The target is a quercetin dioxygenase-like cupin family protein from Actinomycetes.

Target sequence: MTSRSATGTGPAGRTAREADEARVLCDTRALAESPPLPGGVLWKLAESGRQLDANVVRLAPGDRITAHTETQLDVMLLVVSGDGVLGAGPADEPRPLTEGALAWLPHGAPRSITAGETGLTYVTVHPRRPGMRIGTRPGT

Starting nanobody, numbered sequentially along the chain: DVQLQASGGGSVQAGGSLRLSCVASQNISSFIYMGWYRQVPGSQRERVALIVSTVPEYAGSVEGRFTISRDNAKNSIYLQMNNLKPEDSAVYYCRAFRRNDYWGQGTQVTVSS

Folding the sequences together gives this model.
Amino acid sequence: MTSRSATGTGPAGRTAREADEARVLCDTRALAESPPLPGGVLWKLAESGRQLDANVVRLAPGDRITAHTETQLDVMLLVVSGDGVLGAGPADEPRPLTEGALAWLPHGAPRSITAGETGLTYVTVHPRRPGMRIGTRPGT
Amino acid sequence: DVQLQASGGGSVQAGGSLRLSCVASQNISSFIYMGWYRQVPGSQRERVALIVSTVPEYAGSVEGRFTISRDNAKNSIYLQMNNLKPEDSAVYYCRAFRRNDYWGQGTQVTVSS
Repeated sequence: MTSRSATGTGPAGRTAREADEARVLCDTRALAESPPLPGGVLWKLAESGRQLDANVVRLAPGDRITAHTETQLDVMLLVVSGDGVLGAGPADEPRPLTEGALAWLPHGAPRSITAGETGLTYVTVHPRRPGMRIGTRPGT
Repeated sequence: DVQLQASGGGSVQAGGSLRLSCVASQNISSFIYMGWYRQVPGSQRERVALIVSTVPEYAGSVEGRFTISRDNAKNSIYLQMNNLKPEDSAVYYCRAFRRNDYWGQGTQVTVSS
């Protein structure tokens, strides 16, 4: 029994209690099936007090995040659906991104992401920072 | 299994053009990427061009002279090679990747000065 049910006249206390508890935040596969914006952020972690930032991102078929370098934060990237190519390293072999792939994007390493014919939906997770977005100019 | 057939090689003089073709035995839309590589005897294969969906990428030595393209209806990719130079002489291989790596048999390009 929660404190809301003891005295409450509405659901406001329930909402506050849910924000303080571990919970499922979203279904990333369901997000991948929704109508996406071209190169759009489908979901972003917005919990107050968070130590991490996370985004669910979709790239439409053939879209590209141009080469950029994150200088301060290590980023993990998990492919939810679709496929693409991780690029912009040294002139070397293309690195495929397929469903279930977990990519390591360390600070200081240049990278680009190109979506294949079915598009690419992925999750990024990194330490919290103010204001930066993947694929936002300049170079970030 | 996937089979790739490369063709269109031959001999040309410097400044000439050739168009390479690579025909796949299945829908090329199923591949994550396709590309063209070349090899001179005694050297490792080098990437010439890559295509992911509609997005091409080129080696610096060929950018502006070569164009990769794809035609899903014909299950083919192409390499249009313009302003050919003697250093472009090599065996050219097409490549396709989806979980496995597939290579064509190669086609010889010879550019004489």

All structures here are computed, so every effect on binding is a prediction rather than a measurement.

Q: The nanobody's Tyr33, in CDR1, rests on the target's Val85 and Pro94, while Val52, in CDR2, touches Val85 and Thr114. What do Y33D and V52I do?

A: The modelled interface deteriorates sharply, and the mutant cannot be placed reliably. Aspartate puts a charge where a ring covered nonpolar side chains, a likely cost, though the larger isoleucine may contribute.

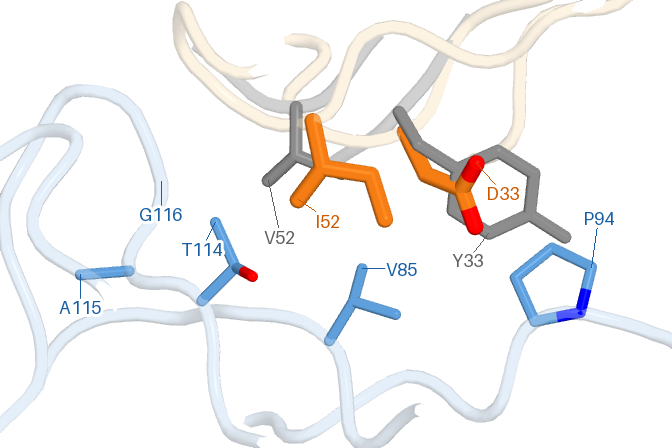
Y33D and V52I overlaid on the earlier pose near target Val85, Pro94 and Thr114, with old side chains gray, new ones orange and target residues blue. These views use one predicted model apiece and draw its polar contacts as dashes; the discussion ignores those that don't recur across predictions.

Q: In CDR3, Arg95 forms a salt bridge with the target's Glu93, and Phe97 lies against its Pro96. How does a mutant with R95P and F97H fare?

A: It is predicted to bind far more weakly, with no dependable pose. Proline cannot pair with glutamate and constrains the backbone, while histidine offers a smaller, more polar ring. Either could be responsible.

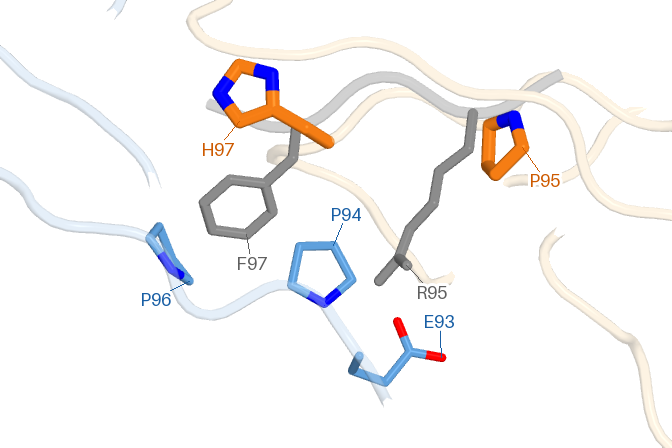
R95P and F97H overlaid on the earlier pose, beside target Glu93, Pro94 and Pro96.

Q: Ser53, in CDR2, touches the target's Gly116 and Glu117, and Phe97 meets its Pro96. What follows from S53H with F97Y?

A: The modelled interface improves, making this the running best. His53 reaches the target's Pro61 and Gly62 and hydrogen-bonds to Glu117, which the binder's Ser29 now touches too. Tyr97 stays on Pro96. Histidine's longer reach is a plausible explanation, but the two substitutions are not tested separately.

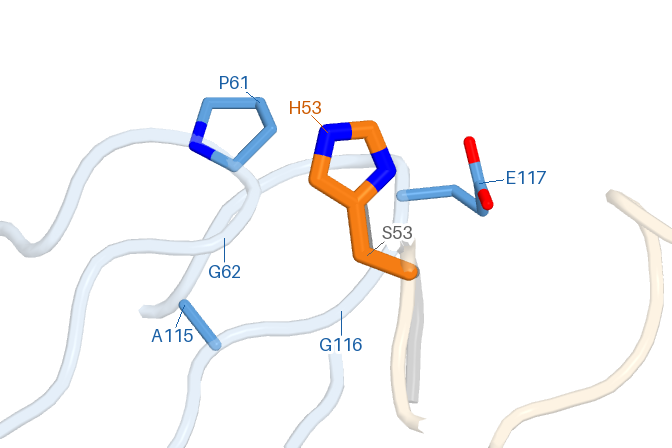
S53H among target Pro61, Gly62, Gly116 and Glu117.

Q: Ile32, in CDR1, sits on the target's Asp83 and Gly84, and Val52 on its Val85 and Thr114. What happens with I32V and V52L?

A: Although both are conservative, the pair is predicted to be severely damaging, and the binding mode becomes uncertain. One side chain shrinks and the other grows and branches differently, so shape may matter here as well as hydrophobicity.

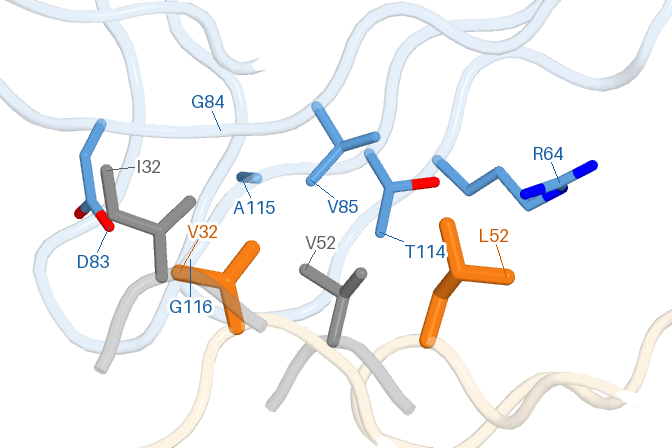
I32V and V52L near target Asp83, Gly84, Val85 and Thr114.

Q: Ser29, in CDR1, contacts the target's Glu117, while Glu57, in CDR2, only grazes its Arg64 and Ala88. What is the effect of S29L and E57D?

A: This mutant is expected to be a stronger binder and becomes the running best. Asp57 forms a salt bridge with Arg64, and Leu29 lies against Glu117, although His53 loses its hydrogen bond. The shorter acid may position its charge better, and leucine may add packing surface.

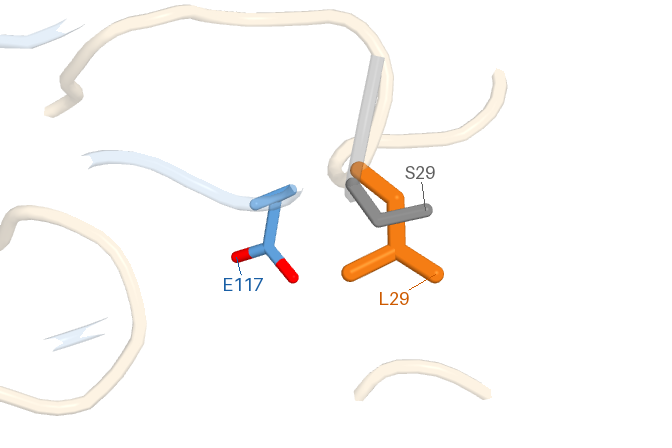
S29L beside target Glu117.

Q: Tyr33 covers the target's Val85 and Pro94, and Pro56, in CDR2, just brushes its Arg64. How do Y33F and P56A compare with the running best?

A: Together they are predicted to be advantageous, and both are carried forward. Phe33 and Ala56 keep the same partners, so the contacts do not explain the gain. Dropping a hydroxyl may suit the nonpolar patch, or removing proline may relax the loop.

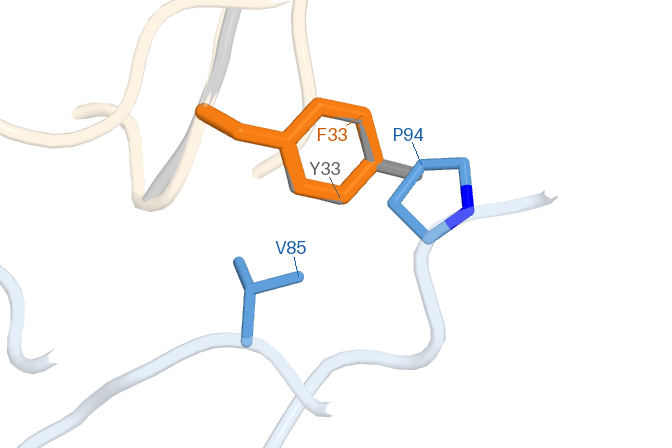
Y33F against target Val85 and Pro94.

Q: Val52 nestles against the target's Val85 and Thr114, and Arg95 pairs with its Glu93. What comes of V52S and R95N?

A: The mutant is predicted to bind much more weakly, and no convincing pose emerges. Serine offers less nonpolar surface, and asparagine is short and uncharged, so two interactions probably suffer at once.

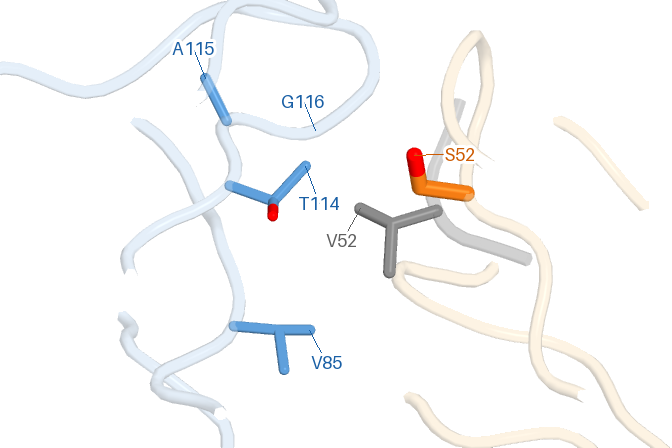
V52S overlaid on the earlier pose, near target Val85 and Thr114.

Q: Leu29 leans on the target's Glu117, and Arg95 bridges to its Glu93. What if L29F and R95Y make both aromatic?

A: The modelled interface deteriorates greatly, leaving the placement unresolved. As with proline and asparagine at position 95, the positive charge is gone, a plausible common cause. Phenylalanine's own effect at 29 remains unknown.

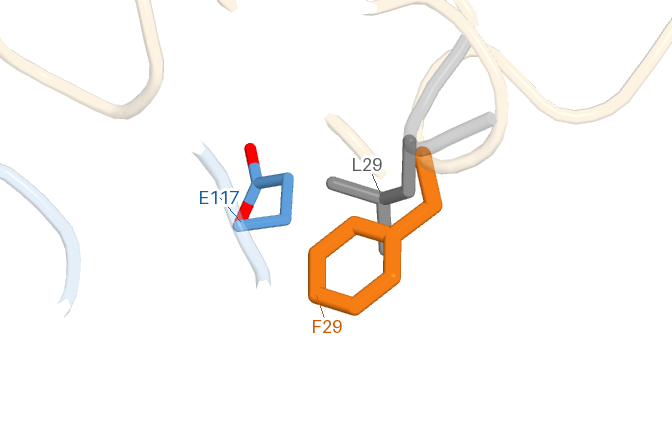
L29F next to target Glu117.

Q: Ile32 contacts the target's Asp83 and Gly84, and Asp57 holds a salt bridge to its Arg64. Where do I32F and D57Q lead?

A: They give what is expected to be a far weaker binder, without a trustworthy pose. A bulky ring may not fit where isoleucine approaches the target's backbone, and glutamine has no charge to offer Arg64.

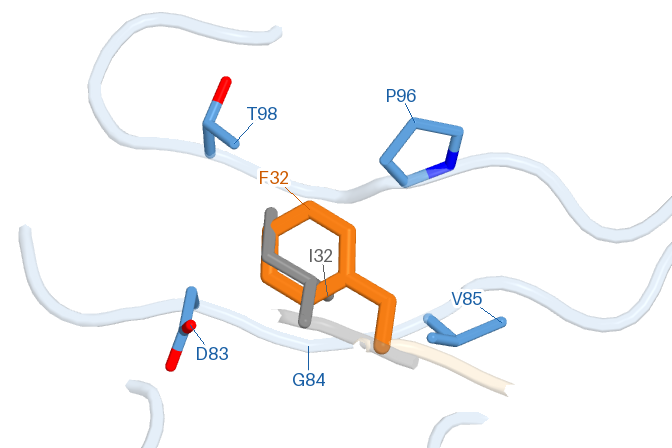
I32F near target Asp83, Gly84 and Pro96.

Q: His53 spans the target's Pro61, Gly62, Gly116 and Glu117, while Asp57 pairs with its Arg64. What do H53R and D57N bring?

A: The combination is predicted to be highly damaging, and its position on the target is uncertain. Arginine might attract Glu117 but may fit poorly in histidine's place. Asparagine keeps aspartate's size without its charge, again forfeiting the salt bridge.

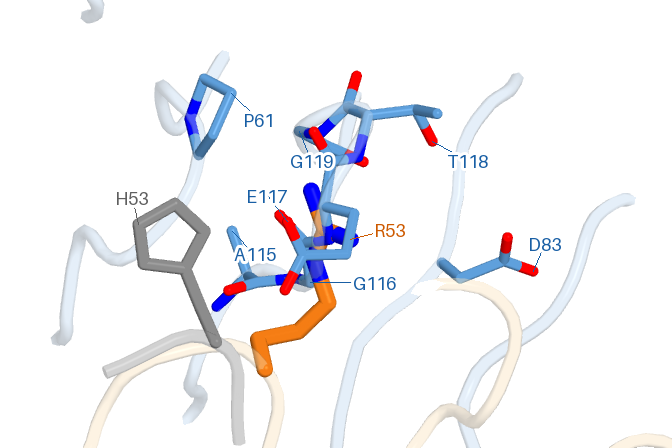
H53R overlaid on the earlier pose, near target Pro61, Gly116 and Glu117.

Q: Ile32 meets the target's Asp83 and Gly84, and Phe33 its Val85 and Pro94. How does the design respond to I32T and F33Y?

A: Predicted binding is much weaker, with no settled pose. Tyr33 was compatible with earlier designs, so suspicion falls on the smaller, more polar threonine, although the surrounding sequence has since changed.

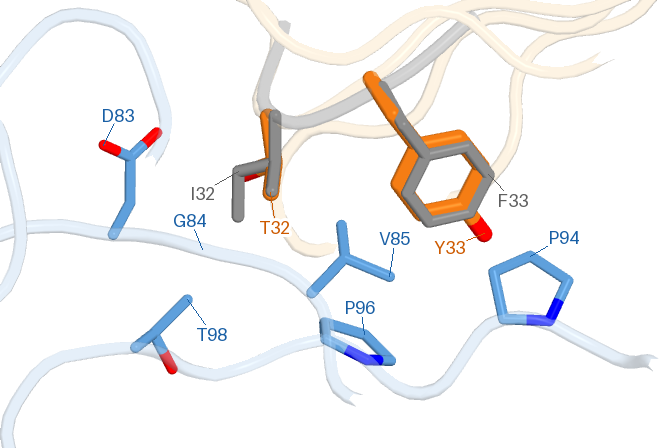
I32T and F33Y by target Asp83, Gly84, Val85 and Pro94.

Q: Phe33 lies over the target's Val85 and Pro94, and Tyr97 against its Pro96. What is the result of F33S and Y97F?

A: The modelled interface deteriorates badly, and the mutant finds no reliable placement. Phe97 was present in the starting complex, so losing the ring at 33 seems the likelier cause, consistent with the Y33D mutant.

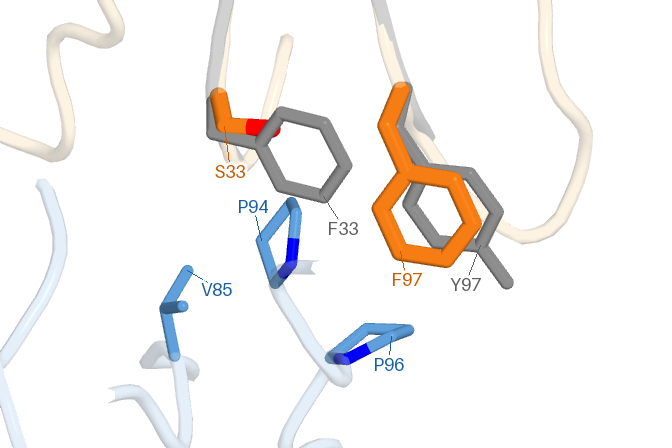
F33S and Y97F overlaid on the earlier pose, with target Val85, Pro94 and Pro96.

Q: Val52 touches the target's Val85 and Thr114, and neighboring His53 its Pro61, Gly62, Gly116 and Glu117. What about V52Y with H53N?

A: A much weaker binder is expected, and its pose is in doubt. Tyrosine may crowd a space suited to valine, while asparagine may cover less of the target's loops than histidine does.

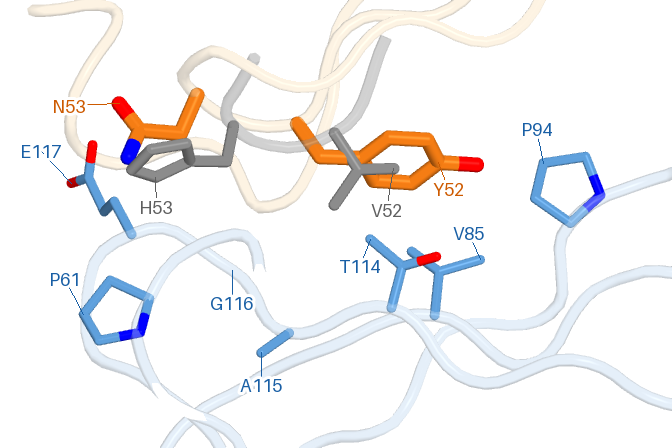
V52Y and H53N near target Pro61, Val85, Thr114 and Glu117.

Q: Ala56 makes only glancing contact with the target's Arg64, to which Asp57 is salt-bridged. What changes with A56S and D57L?

A: This mutant is predicted to bind far more weakly. Ser56 has no lasting target contact, and Leu57 merely skims Arg64. His53 regains its hydrogen bond to Glu117, which apparently cannot compensate. The lost salt bridge is the likeliest cause, in line with the other neutral residues tried at 57.

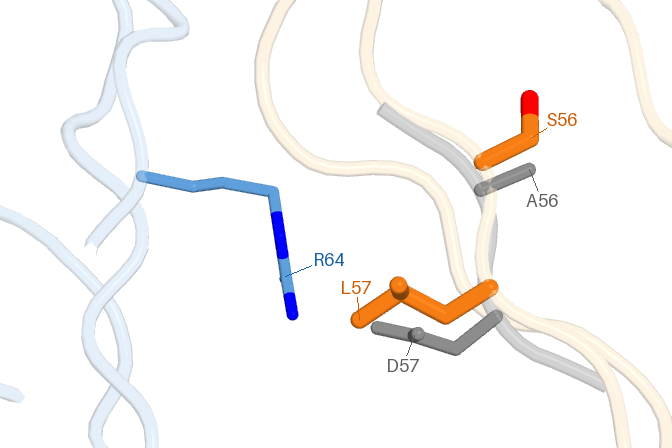
A56S and D57L beside target Arg64.

Q: Val55, in CDR2, contacts the target's Gly62, Arg64 and Thr114, and Tyr97 rests on its Pro96. How do V55L and Y97R turn out?

A: They are predicted to be strongly damaging, and the complex cannot be modelled with confidence. Leucine may be too long for valine's site, and arginine removes an aromatic face of the kind that packs well on proline.

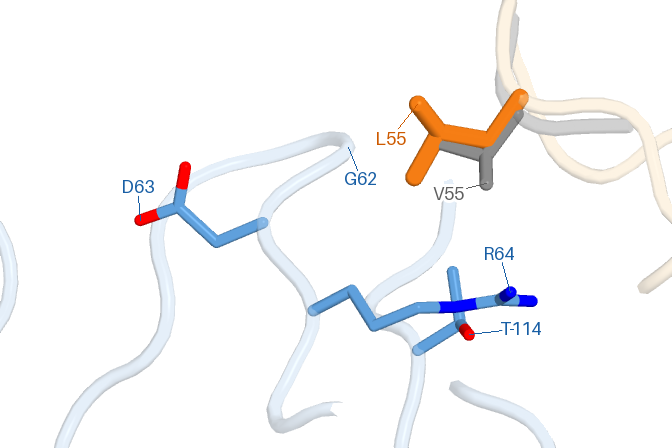
V55L overlaid on the earlier pose, near target Gly62, Arg64 and Thr114.

The best design overall carries S29L, Y33F, S53H, P56A, E57D and F97Y. It has a confidently modelled interface and is predicted to bind far more tightly than the starting nanobody.

Final sequence: DVQLQASGGGSVQAGGSLRLSCVASQNILSFIFMGWYRQVPGSQRERVALIVHTVADYAGSVEGRFTISRDNAKNSIYLQMNNLKPEDSAVYYCRAYRRNDYWGQGTQVTVSS

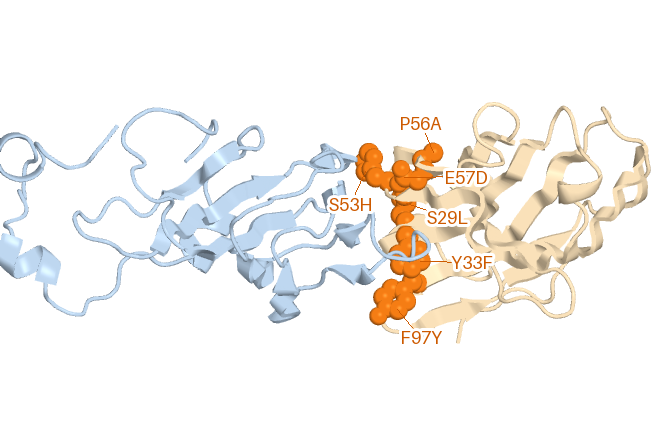
The whole final complex, with the target pale blue, the binder pale orange and side chains that differ from the start as orange spheres.

For this target, the predictions favor a closely fitted nonpolar center. The binder's Phe33 covers the target's Val85 and Pro94, Leu50 also meets Pro94, and Tyr97 lies on Pro96. Ile32 fits against Asp83 and Gly84, while Val52 and Val55 share Thr114. Alongside them, His53 spans the loops bearing Pro61 and Glu117, and Leu29 adds packing on Glu117.

Around that center, they favor complementary charges: the binder's Asp57 for the target's Arg64, and Arg95 for Glu93. Framework Arg47 and Arg70 also form salt bridges, with Asp92 and Glu117 respectively, though neither was varied.

The predictions argue against neutralizing positions 57 or 95, giving up the six-membered aromatic rings at 33 or 97, or reshaping Ile32 and Val52, even conservatively. Because every mutant carries two substitutions, these preferences are inferences, best supported where several different replacements point the same way.